Mutants of a minibinder against a Paracoccus S1 peptidase

The binder covered a surface of the target, peptidase S1 from Paracoccus, made up mainly of β-strands and their adjoining loops. The 93-residue minibinder met this surface chiefly through its first and third helices and a loop. All structures and effects on binding described here were inferred by computation, and none was observed experimentally.

Target sequence: MAFAVFLLLPLSALAQDCPDWHLTAPKTIKASADSLYQQYQTPMIAGGDVHLTSCTNVPGIGYMAKAPDLSLQYDDGGQGRLLDLRVQGDCDTTLLVNLPDGQYIFADDEDGLNPVMRIQAADSGLYDIWVGTIDAANCASILQIETF

Starting binder sequence: GELSPAERAELEMLVDDYVEFMREFGGAEGAARPLPEPAETEEEALERVLAAIEAGASQLEITRILYANALVFKDEEVLREAVLAMLLRFEGQ

A model of the two together, with the target as the first chain:
């Protein structure tokens, strides 16, 4: 008689295909509140294969990559500056950010194509950033980051 | 305008990032809005970028020209020149 009941693989080991901050972004930048007074800009392909609607622990809608598109190592220097993130895209784009404290925030701008995310008194630390799309098509975009 | 050594180094990093991105992702299919037709030569592709800058095109539209011509820019120095011209237009003082 063999023990037939030793293997219960948790279904959670087959985790949802959702944005995952543990994955390495293809681009990582290091910037300060002072250096971002001059706007940083970078091209992005907005979108990806992950559909956020099926994700339970990540807010928002639409499509994006699993790995962050960009990771920002931000040093505020205790200034309490506003960290402003924007996307200019040729389709209806979105922003998802994983903050240094692990919380997510999502922006899809209520009136059109270009999301704006304003993080008041942004803490120093790692910001993982995804640029997504409302529809399942990718589009050309520019991610813009600056402080005020 | 005037660039400090730190500002120049930062601009060069942005050029490097843009060029690397164009080589990896340029000409990508699936764009929601069709890209412009590519030029036949590197010289023509560069001229289109410079003409768009002079005509007051947005940085996004110039970026779309770069995407469309990524495979035309075989010489990395020509691509770097095009990217730098755009970045100076929008980040210079």
């Amino acid at each position: 008689m063999a023990f037939a009941v030793f293997l219960l693989l948790p279904l959670s080991a087959l985790a949802q295909d959702c944005p995952d901050w543990h994955l390495t972004a293809p681009k990582t930048i290091k910037a300060s509140a002072d250096s971002l007074y001059q706007q940083y800009q970078t091209p992005m392909i907005a979108g990806g294969d992950v559909h956020l609607t099926s994700c339970t622990n990540v807010p928002g809608i639409g499509y994006m990559a699993k790995a962050p598109d960009l990771s920002l190592q931000y040093d505020d220097g205790g200034q309490g500056r506003l960290l402003d993130l924007r996307v200019q895209g040729d389709c209806d784009t979105t922003l998802l950010v994983n903050l240094p404290d692990g919380q997510y925030i999502f922006a899809d701008d209520e009136d059109g194509l270009n999301p704006v995310m304003r993080i008041q008194a942004a803490d120093s630390g790692l910001y993982d950033i995804w640029v997504g799309t409302i529809d399942a098509a990718n589009c050309a975009s520019i991610l813009q980051i600056e402080t005020f | 305008g005037e660039l400090s050594p730190a500002e120049r180094a930062e601009l060069e990093m942005l050029v490097d990032d843009y060029v690397e991105f164009m080589r990896e992702f340029g000409g990508a299919e699936g764009a929601a809005r069709p890209l412009p037709e590519p030029a036949e030569t590197e010289e023509e592709a560069l001229e289109r970028v410079l003409a768009a800058i002079e005509a007051g095109a947005s940085q996004l539209e110039i970026t779309r020209i770069l995407y469309a011509n990524a495979l035309v820019f075989k010489d990395e120095e020509v691509l770097r020149e095009a990217v730098l011209a755009m970045l100076l237009r929008f980040e210079g003082q």

Mutations were made only in the binder. Each mutant was built on and compared with the reference, meaning the best design up to that point, initially the starting sequence.

The first mutant combined E10Q and A32L. E10, in helix 1, had no stable contact with the target, while A32, in the loop, lay against target C91 and shared a backbone hydrogen bond with target N138. Predicted affinity after these mutations stood above that of the reference, and both were kept. Q10 rested on target Q38 and hydrogen-bonded to its backbone, L32 lay against target C139, and binder L60 gained contact with target A140. The new polar anchor may have helped, although neither mutation was tested alone.

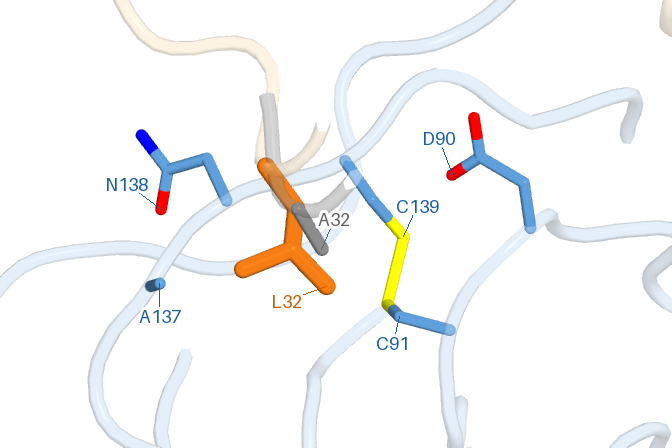
A32L near target C91, N138 and C139, with the old side chain in gray, the new one in orange and target residues in blue. Here and below, any dashes link polar atoms that lie close in one sampled model; the text follows the consensus of the predictions, so the two can differ.

E7K and Y18H both altered helix 1, where E7 had touched target Q38 and Y18 had rested on target P43. Together, the changes decreased the binder's predicted affinity and were discarded. The mutant could not be placed reliably on the target, so no contacts were available to explain the loss.

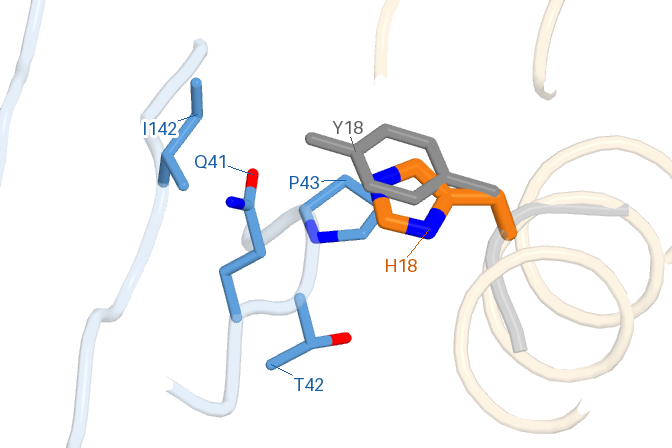
Y18H beside target Q41, T42, P43 and I142.

L60S replaced a helix 3 leucine that sat against target G89, D90, A140, S141 and I142. Computed affinity following this mutation turned out far lower, and leucine was retained. No dependable binding geometry emerged. A small, polar serine probably could not cover the largely nonpolar patch that leucine had occupied.

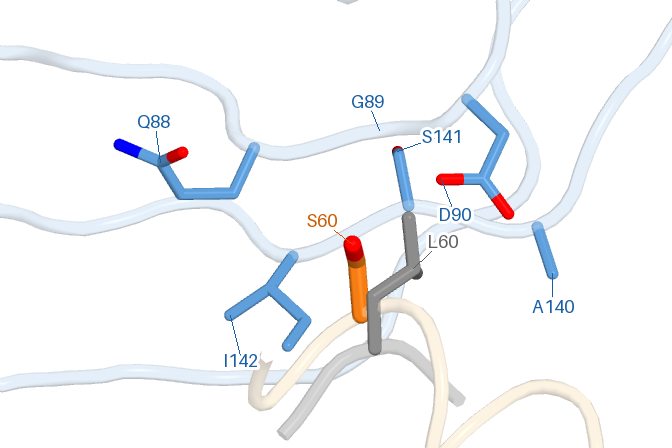
L60S with target G89, D90, A140, S141 and I142.

L14W was paired with L87N. L14, in helix 1, had lain against target Y40 and Q41, and L87, in helix 4, had only grazed that glutamine. The pair was expected to lower affinity and was not kept. W14 contacted target Q38, Q39 and Y40, N87 had no lasting partner, and binder Q10 lost its hydrogen bond to the target Q38 backbone. The bulky indole may have disturbed that bond, but the loss of L87 could also have contributed.

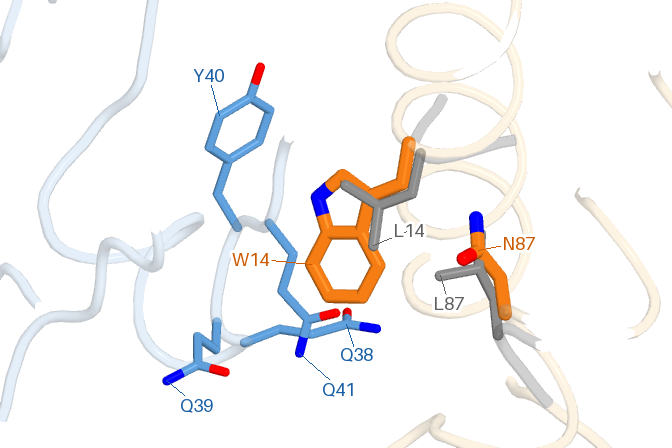
L14W and L87N with target Q38, Q39, Y40 and Q41.

F21D removed a helix 1 ring that covered target P43, M44 and I45. Modelled affinity stood about level with that of the reference, which was left unchanged. D21 still touched target P43 and formed a salt bridge with target K27, while the bond from binder Q10 to the target Q38 backbone disappeared. The charge pair may have offset the lost contacts.

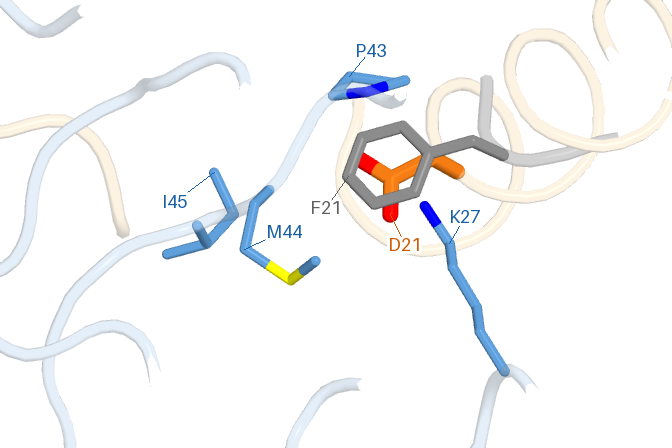
F21D beside target K27, P43, M44 and I45.

L60F put an aromatic ring in place of the leucine lying on target G89, D90 and A140 to I142. The change decreased predicted affinity and was set aside. F60 touched the same target residues, which suggested that the difficulty was one of fit, with a large, flat ring suiting this patch less well than a branched aliphatic chain.

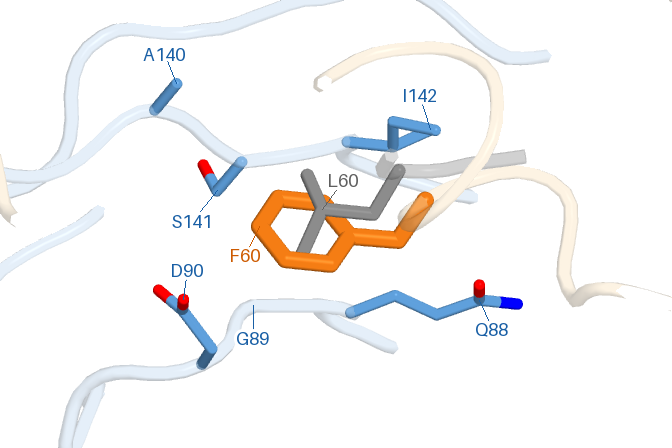
L60F against target G89, D90, A140, S141 and I142.

Q59F replaced a helix 3 glutamine that hydrogen-bonded to target Q41 and leaned on target I142. Predicted affinity turned out much lower, so glutamine stayed. The arrangement of the mutant complex was uncertain. Phenylalanine could not have supplied the hydrogen bond, and its bulk may also have obstructed the approach of the helix.

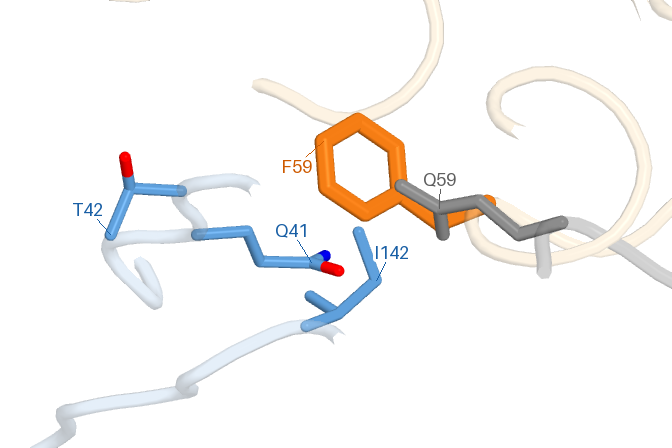
Q59F near target Q41, T42 and I142.

R64M removed a helix 3 arginine that lay against target D90 and formed a salt bridge with it. The mutation was expected to leave affinity roughly intact and was not carried forward. M64 and binder L32 both reached target A140, and binder Y18 gained a hydrogen bond to target Q41. Either these contacts compensated or the salt bridge had contributed little, as is common for charge pairs exposed to water.

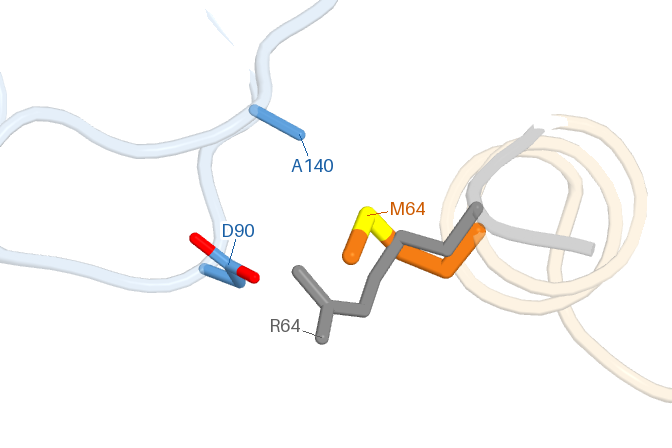
R64M with target D90 and A140.

A31L enlarged a loop residue that had only brushed target N138. Predicted affinity after A31L stood far above that of the reference, and this mutant took its place. L31 settled against target I45, N138 and C139. The gain belonged to this single mutation and probably came from burying surface that alanine was too short to reach.

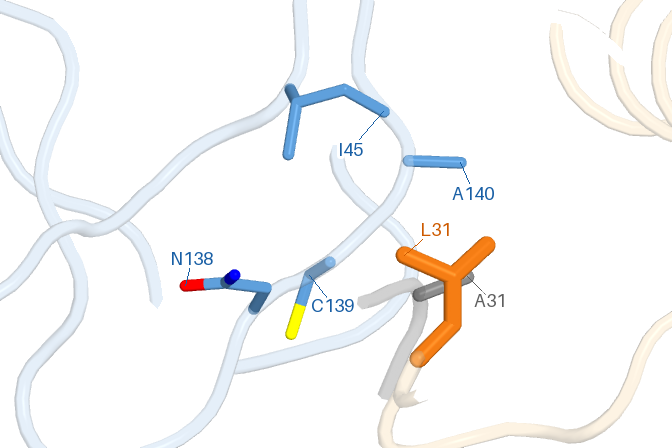
A31L beside target I45, N138, C139 and A140.

L14M was combined with E91R. L14 had contacted target Y40 and Q41, whereas E91, near the binder's C terminus, had no persistent contact. The changes increased computed affinity, and both entered the reference. M14 kept the same partners, and R91 lightly touched target Q38. Binder E7 gained contact with target Q38, and binder Y18 with target T42, while binder Q10 stopped packing against target Q38 and gained a hydrogen bond to the target S35 backbone. Flexible methionine may have let helix 1 seat better, though its effect was not separated from that of arginine.

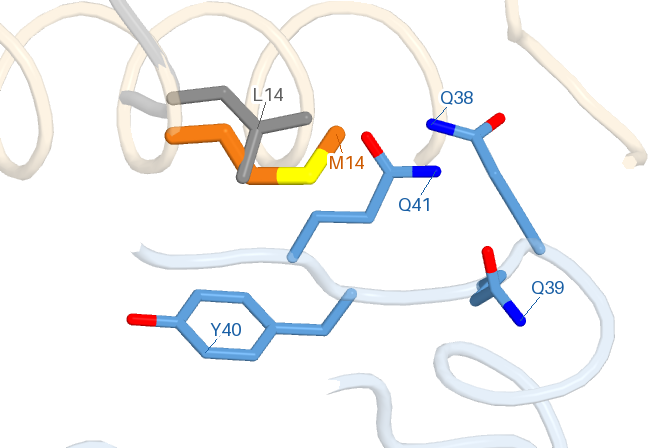
L14M with target Q38, Q39, Y40 and Q41.

E7S and F21W were made together. E7 had lain against target Q38 and bonded to it through the binder backbone, and F21 had covered target P43, M44 and I45. Modelled affinity turned out lower, and neither was kept. S7 hydrogen-bonded to target Q38, while W21 touched target P43 and M44 but missed I45. Binder Y67 lost target A140, although binder Q10, M22 and F90 gained contacts with target Q38, P43 and Q41, respectively. Poorer packing at either mutated site could have outweighed those gains.

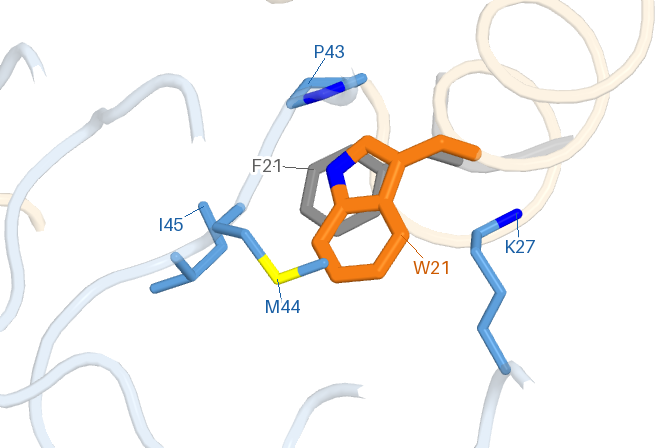
F21W near target K27, P43, M44 and I45.

Q10I and D17Q changed two polar residues of helix 1. Q10 had hydrogen-bonded to target S35 and to the backbone at target S35 and Q38, and D17 had touched target K27 and bonded to target Y40. The pair was expected to lower affinity and was dropped. I10 lay against target Q38 and Y40 without hydrogen bonds, whereas Q17 kept both partners. The cost may have come from losing the amide at position 10, the negative charge near target K27, or both.

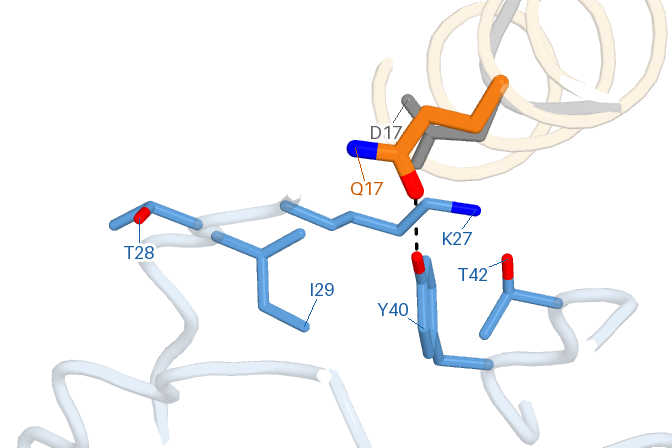
D17Q beside target K27, Y40 and T42.

Y18T, F21M and M22I altered the part of helix 1 facing target P43. Y18 had contacted target T42 and P43, F21 had spanned target P43 to I45, and M22 had just reached the proline. Predicted affinity stood about level with that of the reference, which was retained. T18 touched target P43, M21 met target K27, P43 and M44, and I22 had no stable contact. Binder E20 formed a salt bridge with target K27 and binder F25 reached target I45, while binder Y67 lost target A140. The redistributed contacts apparently made up for the missing rings.

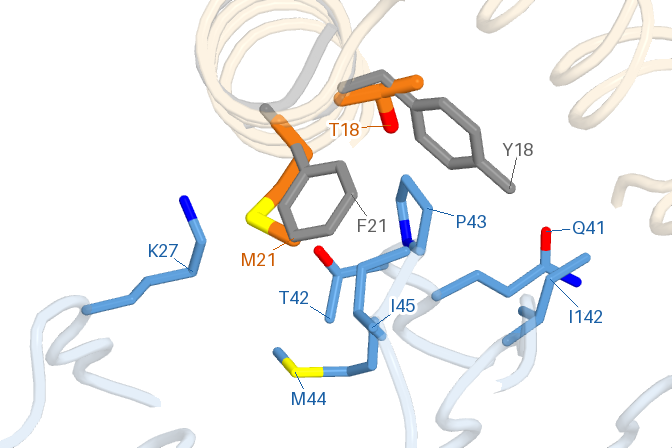
F21M and Y18T with target K27, T42, P43, M44 and I45.

Y18W was combined with F25V and L32A. In the reference, Y18 rested on target T42 and P43, F25 in helix 1 had no consistent partner, and L32 touched target A137 and C139 and shared a backbone hydrogen bond with target N138. The changes increased predicted affinity, and all three were adopted. W18 kept the tyrosine's partners, reached target I142 and hydrogen-bonded to the target Q41 backbone. V25 made no lasting contact, and A32 preserved the backbone bond. Binder Q10 reached target Y40, and binder D17 and the F90 backbone gained hydrogen bonds to target T42 and Q41, respectively. The indole, offering both a broad face and a hydrogen-bond donor, was a plausible contributor but was not tested alone.

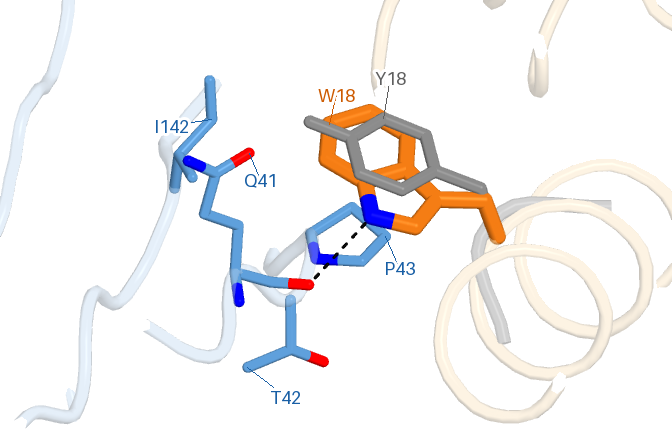
Y18W beside target Q41, T42, P43 and I142.

L87H replaced the helix 4 leucine that made glancing contact with target Q41. Computed affinity turned out lower, and leucine was kept. H87 was equally peripheral, but hydrogen bonds were lost from binder Q10, D17 and W18 to target S35, T42 and Q41, respectively. Leucine may therefore have helped indirectly to position helix 1, a reading consistent with the earlier mutant containing L87N.

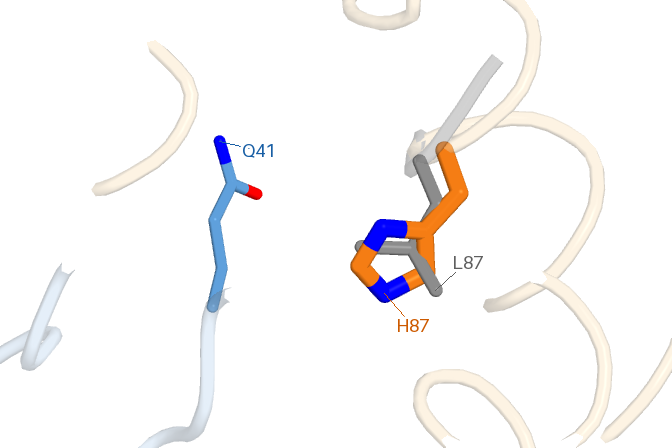
L87H near target Q41.

G30P was paired with L60I. G30, in the loop, had skimmed target N138, and L60 had covered target G89, D90 and A140 to I142. The pair was expected to leave affinity essentially intact and was not adopted. Both new residues kept the old contacts, and binder R64 gained packing against target D90. Isoleucine, an isomer of leucine, seemed to fill the patch comparably.

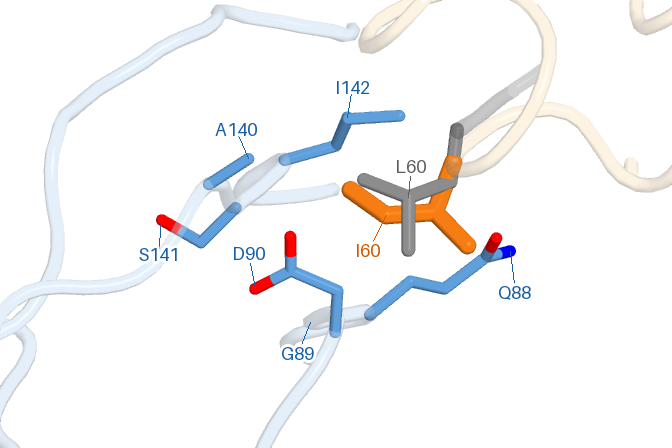
L60I with target G89, D90, A140, S141 and I142.

The best design overall carried E10Q, L14M, Y18W, F25V, A31L and E91R, with position 32 returned to alanine. Its predicted affinity was far above that of the starting binder, and its interface was modelled with confidence.

Final binder sequence: GELSPAERAQLEMMVDDWVEFMREVGGAEGLARPLPEPAETEEEALERVLAAIEAGASQLEITRILYANALVFKDEEVLREAVLAMLLRFRGQ

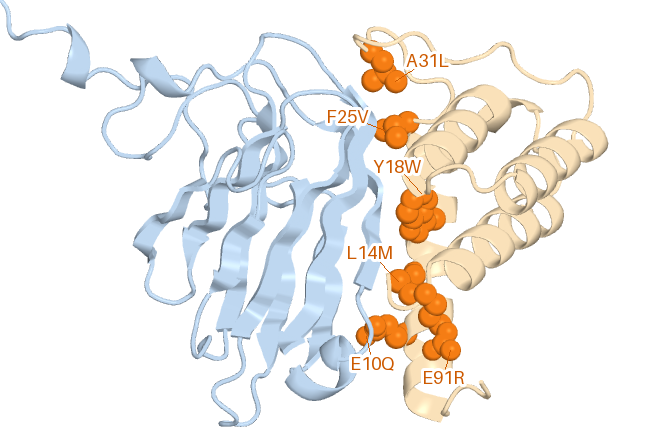
The whole final complex, with the target in pale blue, the binder in pale orange and side chains that differ from the start as orange spheres.

Taken together, the predictions favored a binder that set medium-sized aliphatic side chains on the target's nonpolar patches and supplied hydrogen bonds along target S35 to T42. Single mutations gave the clearest support to three binder residues: L31 against target I45, N138 and C139, L60 on the patch around target G89 and I142, and Q59 bonded to target Q41. Isoleucine also appeared acceptable at position 60. In helix 1, on evidence from combined mutations only, the favored residues were glutamine at 10 for bonding to the target backbone, methionine at 14 against target Y40 and Q41, aspartate at 17 near target K27, and tryptophan at 18 across target P43 and I142.

The predictions were more permissive at binder position 21, which accepted aspartate in place of phenylalanine, and at 64, where the salt bridge was dispensable. They disfavored a small polar or an aromatic residue at 60, phenylalanine at 59, and polar replacements for leucine at 87, despite its slight contact with the target. Tryptophan at 14 or 21 and replacement of E7 occurred only in double mutants with lower predicted affinity, and so were more tentatively to be avoided.